# Mutating a nanobody against a bacterial IclR-ED domain-containing protein

The target was a bacterial IclR-ED domain-containing protein, and the sequence used may represent just one domain of it. Its binding site combined several strands with neighbouring loops and a stretch near the C-terminus.

Target sequence: MKLSYIEDLIDDHGQITLGYMSPVGCVAIANDESNSLAMLKQRPGESLQQLLERLDCAIASAVEDGEYLDEINPH

The binder was a nanobody (VHH) of 116 residues, numbered here sequentially along the chain rather than by an antibody scheme.

Starting design: EVQLVESGGGLVQAGGSLGLSCSASGLVGIIFEMGWYRQAPGKQREFVARINIAFNIKYADTVKGRFTISRDNAKNTVYLQMNSLKPEDTAVYYCSSKLIGGEEYWGQGTLVTVSS

A model of the two together, with the target as the first chain:
Amino acid sequence: MKLSYIEDLIDDHGQITLGYMSPVGCVAIANDESNSLAMLKQRPGESLQQLLERLDCAIASAVEDGEYLDEINPH
Amino acid sequence: EVQLVESGGGLVQAGGSLGLSCSASGLVGIIFEMGWYRQAPGKQREFVARINIAFNIKYADTVKGRFTISRDNAKNTVYLQMNSLKPEDTAVYYCSSKLIGGEEYWGQGTLVTVSS
């Protein structure tokens, strides 16, 4: 399991929040020192490992493409 | 859209305390970061405090030790407990919220007046 974007984010003083947040459910959220980069919600049947791998990809999209994925706060 | 409503403002004597609250509503699940700014008459709006979903907190130096920010994630509500108030704390206090990508929403403000 490679989580290179998560590792780079943490090395750069970012944070990952993983856990249950009522009423949404289990979430995986990544932020740098200033902004959230990705806000994911665990899908039915999704393992914790799969959720973390999806978070790693979502961080990559934020930092490389400026595309911020938010599954928690729909627009 | 996110709608923010502040409450708890009023008149208080110097040395007193006051609690503010701000509730977020609308199409929102969990707000990444919520905070407070204030604007005194004739001055620019200034940062007071902020708290993110992981409860990482930042304060302006002028309020450290006197003000306490907290949040209830299930209610999308942020609180500001203001103690040891001074006349220079007199301002309109604005609730803020920040969503993904830096999108910001603001309340209409609540007036706090600290008399000497």

All the structures and binding effects described here were predicted by computation, and none was measured.

In the starting model, I30 of the nanobody's CDR1 lay against the target's M21, V24 and I72, while F32 covered target residues N31, N35, S36 and M39. The backbones of binder G29 and I30 hydrogen-bonded to the target's N73. CDR2 placed I53 on the target's M21 and I29, and N56 bonded to its Q15. From CDR3, K98 bonded to the target's N35 and S34 backbone, and I100 sat between two target segments, S36 to M39 and Y68 to D70.

Each variant was built on the running best, initially this design, and compared with it.

## I100V

The I100V variant's predicted affinity for the target decreased. Isoleucine at this CDR3 position had touched the target's S36, L37, A38, M39, Y68, L69 and D70. Valine, one methyl group shorter, might have filled that space less well, but the variant could not be placed reliably enough to tell.

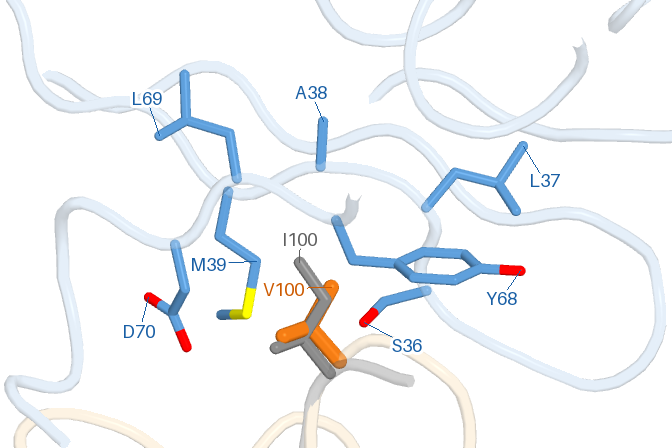
I100V beside target S36 to M39 and Y68 to D70, with the old side chain in gray, the new one in orange and target residues in blue. Throughout, dashed lines are the polar contacts of just the one model drawn; only those that persist from model to model count as bonds in the text.

## G101L

G101L, compared with the running best, was predicted to reduce affinity. This CDR3 glycine had only grazed the target's S36 and Y68. Leucine added a branched, greasy side chain near several polar groups, but with its binding geometry uncertain, the cause of the loss remained open.

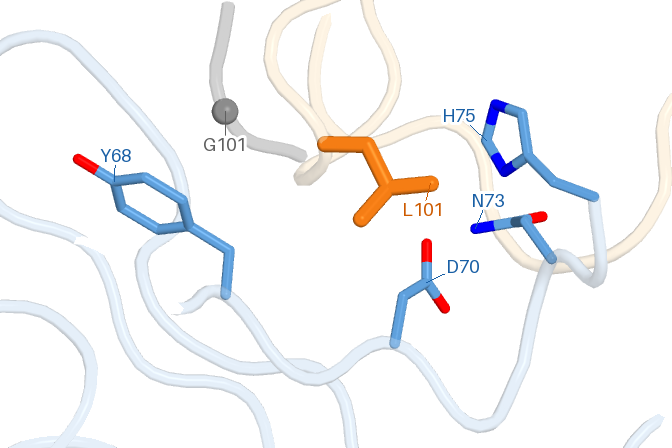
G101L laid onto the earlier design's pose, with target Y68, D70, N73 and H75.

## K58Y

With K58Y, modelled binding went down. The lysine, in CDR2, had made no lasting contact with the target, and the tyrosine variant gave no dependable pose. The contacts therefore did not explain this result.

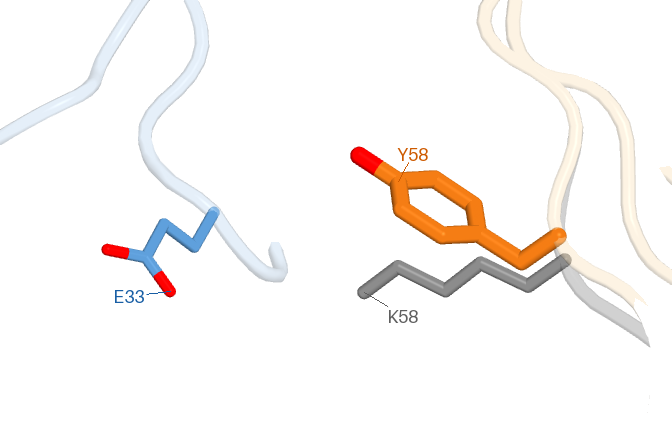
K58Y shown with the target's E33.

## F32W

F32W was computed to be affinity-lowering. The CDR1 phenylalanine had rested on the target's N31, N35, S36 and M39. Tryptophan kept the aromatic character, but its larger ring system may not have fitted there, a tentative reading because the model did not settle on a binding mode.

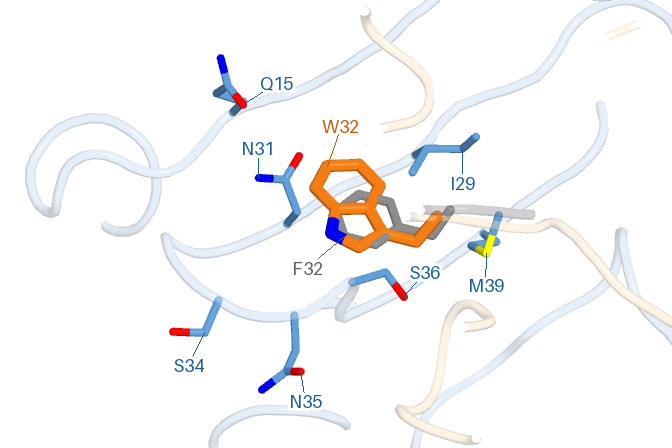
F32W superposed on the earlier design's pose, among target Q15, I29, N31, S34, N35, S36 and M39.

## I30S

I30S yielded a binder expected to grip the target less firmly. Isoleucine had occupied the hydrophobic patch formed by the target's M21, V24 and I72. No trustworthy pose emerged, though a small, polar serine would plausibly leave that patch poorly covered. The starting design remained the running best.

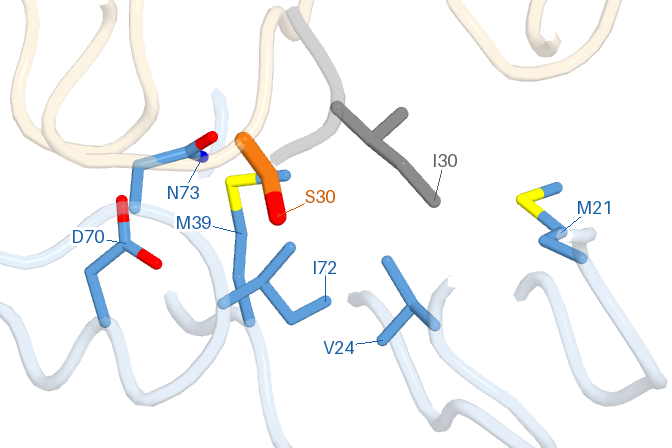
I30S laid onto the earlier design's pose, with target M21, V24, M39, D70, I72 and N73.

## L27M/I100T

The predicted interaction of L27M/I100T kept roughly the strength of the running best. In CDR1, L27 had brushed the target's P74, whereas methionine rested against its N73. Threonine at 100 gave up contact with the target's A38 and L69 but hydrogen-bonded to S36 and D70, and binder G101 gained a backbone-to-backbone bond with that same serine.

Threonine is about the size of valine, so these bonds may have compensated for lost packing, although the methionine could also have contributed. Neither mutation was carried forward.

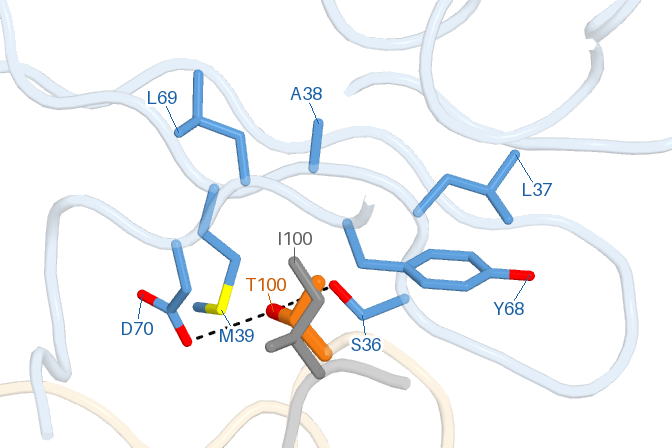
I100T with target S36 to M39 and Y68 to D70.

## I53V

The I53V variant's computed affinity increased. Both isoleucine and valine at this CDR2 position lay against the target's M21 and I29, so the contacts offered no clear explanation. The shorter side chain may simply have sat more comfortably on that hydrophobic surface. This variant became the running best.

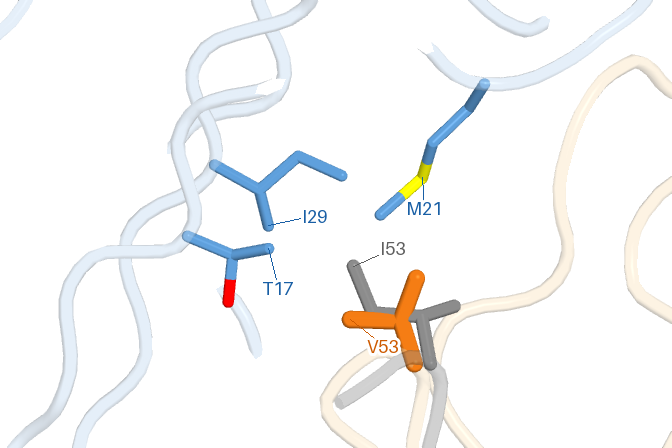
I53V next to the target's T17, M21 and I29.

## I30N

I30N was predicted to reduce affinity sharply. It removed the isoleucine that covered the target's M21, V24 and I72, and the resulting complex could not be modelled with confidence. Asparagine is close to isoleucine in size, so together with the serine result this suggested that polarity was the problem: an amide is costly to bury against hydrophobic side chains.

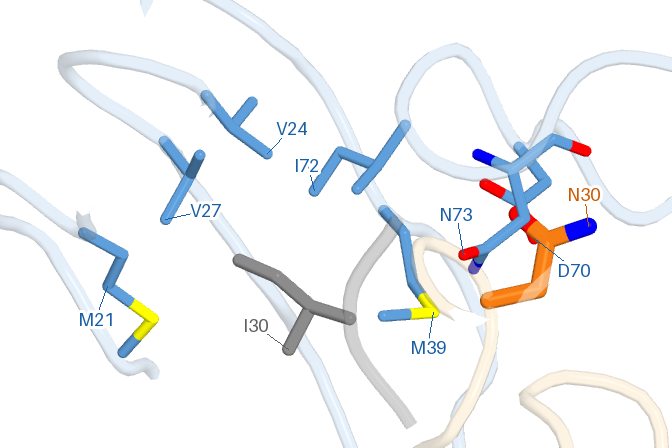
I30N superposed on the earlier design's pose, with target M21, V24, V27, M39, D70, I72 and N73.

## F32N

Predicted binding fell with F32N. In the running best, the ring lay across the target's N31, N35 and S36. Asparagine instead hydrogen-bonded to S36 and touched M39, while binder I100 lost contact with the target's L69. The new bond apparently could not replace a broad, flat ring, even on this largely polar surface.

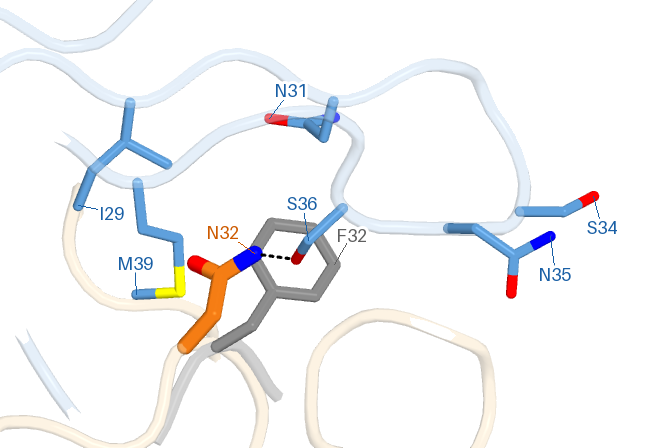
F32N among target I29, N31, S34, N35, S36 and M39.

## I30L

I30L came out as affinity-enhancing in the prediction. Leucine kept the contact with the target's M21 and the backbone bond to N73, but no longer touched V24 or I72. Nearby, binder F32 exchanged contact with the target's N35 for its hydrophobic I29.

Moving the side-chain branch outward while staying nonpolar may have let CDR1 seat better, despite the lost contacts. L30 joined V53 in the running best.

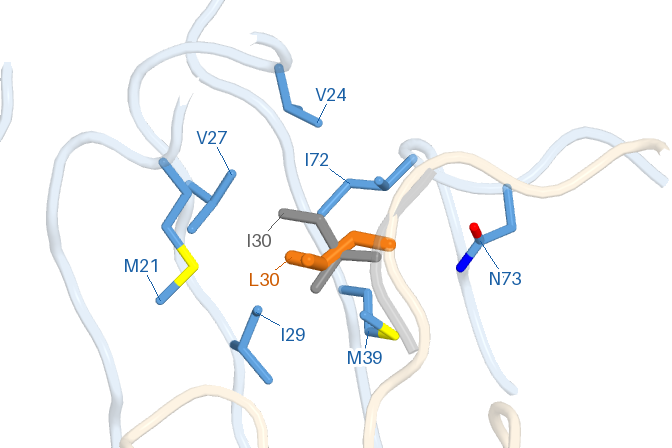
I30L with target M21, V24, V27, I29, M39, I72 and N73.

## I100F

I100F gave a binder modelled to hold the target less firmly. Phenylalanine touched the same target residues as isoleucine, but its neighbours shifted. Binder K98 lost its bond to the target's S34 backbone, and G101 lost the backbone bond to S36 that the running best had by then acquired. In CDR1, L30 picked up the target's M39 as F32 traded it for N35. The bulky ring probably pushed CDR3 out of its hydrogen-bonding position, and I100 was kept.

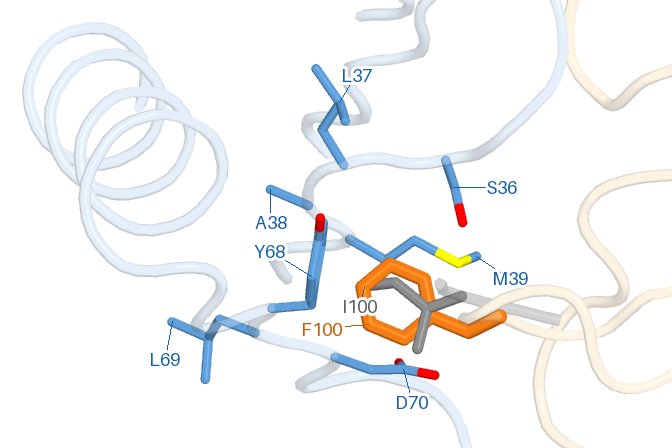
I100F beside target S36 to M39 and Y68 to D70.

## G101R

The G101R variant's interaction was predicted to gain strength over the running best. Arginine retained glycine's backbone bond to the target's S36 and added packing against N35 and Y68. Its long, flexible chain and polar tip may have suited that amide and aromatic ring better than leucine had, although leucine was tried in an earlier background. R101 was carried forward.

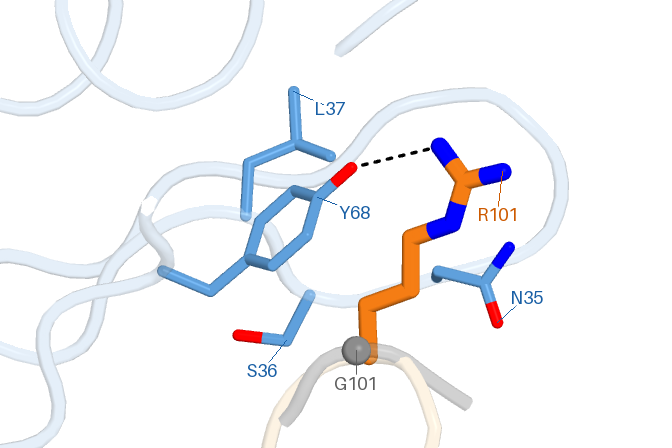
G101R with the target's N35, S36, L37 and Y68.

## L99F/E103R

Expected affinity rose for L99F/E103R. In CDR3, phenylalanine at 99 lay against the target's N73, as leucine had. E103 had scarcely reached the target's H75, whereas arginine hydrogen-bonded to the backbone of P74, something arginine can do as a donor and charged glutamate cannot. Either that bond or the broader ring could have helped, and the pair entered the running best without being tested separately.

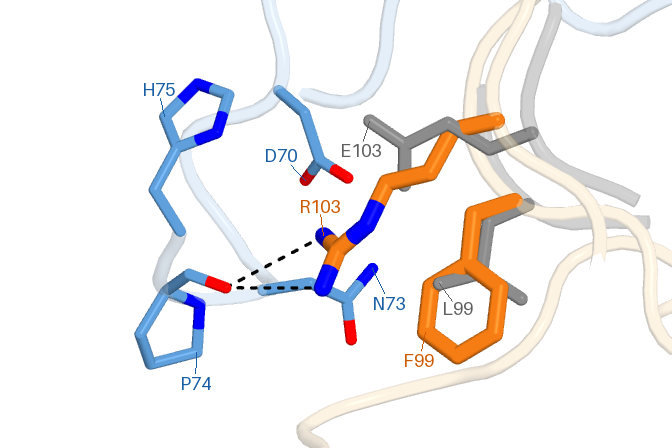
L99F/E103R near target D70, N73, P74 and H75.

## F99Q

F99Q was predicted to weaken binding greatly. Where phenylalanine had pressed against the target's N73, glutamine only skimmed S36, D70 and N73. Binder I100 also lost the target's S36 and M39, and R101 lost its N35. This suggested that a bulky nonpolar residue at 99 braced the neighbouring CDR3 residues, though it did not show that phenylalanine outperformed leucine.

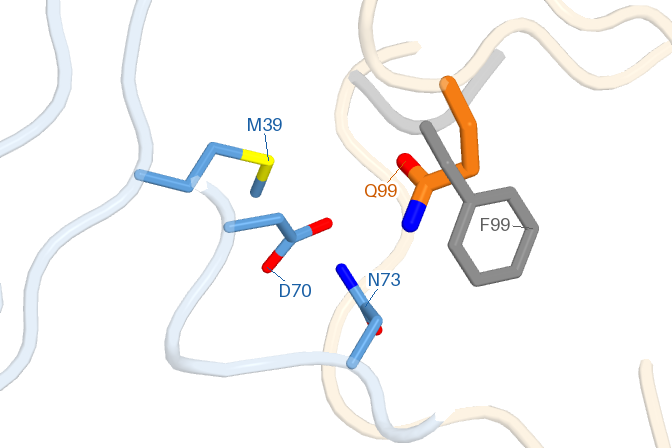
F99Q with the target's M39, D70 and N73.

## L27R/A54G

With L27R/A54G, computed binding declined. Arginine lay on the target's P74 as leucine had, and glycine in CDR2, like alanine, hardly touched its T17. The contacts changed elsewhere. Binder L30, F32 and N52 gained the target's I72, N35 and Q15 respectively, the last through a hydrogen bond, but R101 lost the target's N35 and R103 its bond to P74. The CDR3 losses may have outweighed the gains. Neither mutation could be singled out, and both were dropped.

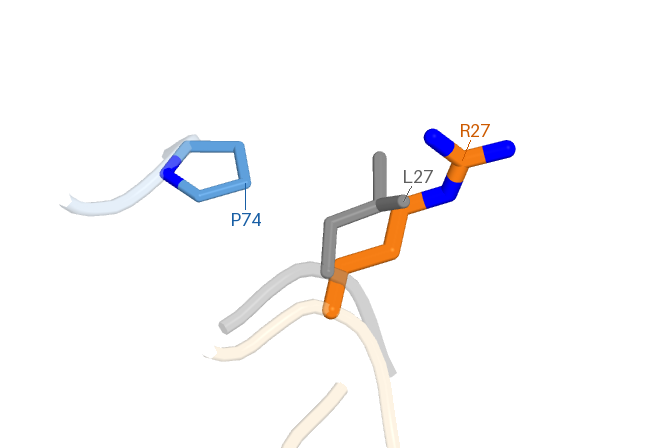
L27R beside the target's P74.

## F32D

F32D was computed to be strongly affinity-lowering. The ring's packing on the target's I29, N31, S36 and M39 gave way to a hydrogen bond with S36. Binder L30 moved off the target's M21 toward M39 and I72, K98 lost the target's S34 backbone, and R101 lost its N35. Aspartate probably added the cost of partly burying a charge to the loss of the ring, and F32 stayed.

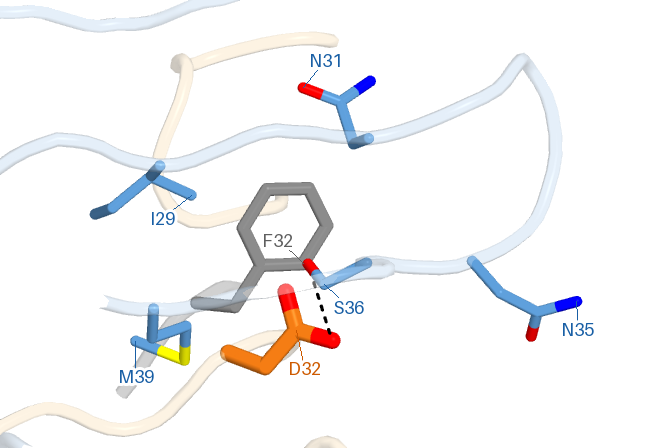
F32D among target I29, N31, N35, S36 and M39.

## I30L/I53V/L99F/G101R/E103R

The best design overall carried these five mutations. It was predicted to bind far better than the starting design, and its interface was modelled with confidence.

Final design: EVQLVESGGGLVQAGGSLGLSCSASGLVGLIFEMGWYRQAPGKQREFVARINVAFNIKYADTVKGRFTISRDNAKNTVYLQMNSLKPEDTAVYYCSSKFIRGREYWGQGTLVTVSS

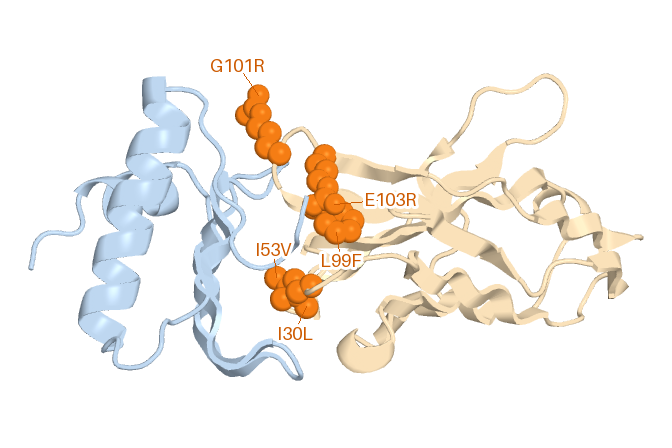
The whole final complex, with the target in pale blue, the binder in pale orange and the side chains that differ from the start as orange spheres.

## What the predictions favored for this target

The predictions favored a nonpolar core contributed by all three CDRs. Binder position 30 preferred leucine against the target's M21, and position 53 preferred valine to isoleucine against its I29. Position 32 called for phenylalanine across target I29, N31, S36 and M39. In CDR3, a large hydrophobic residue at 99 covered the target's N73, and isoleucine at 100 fitted between its S36 to M39 segment and Y68 and D70. Threonine there was tolerated, but was tried only alongside L27M.

Around that core, the favored design bonded the backbones of binder G29 and L30 to the target's N73, and K98 to its S34 backbone. Arginine suited position 101, beside the target's N35 and Y68, with its own backbone bonded to S36. Another arginine at 103 reached the target's P74 backbone, although its separate benefit was unresolved.

The clearest things to avoid were polar replacements at binder positions 30, 32 and 99, even ones that made a new hydrogen bond. The predictions also disfavored tryptophan at 32, valine or phenylalanine at 100, leucine at 101, tyrosine at 58 and the L27R/A54G pair.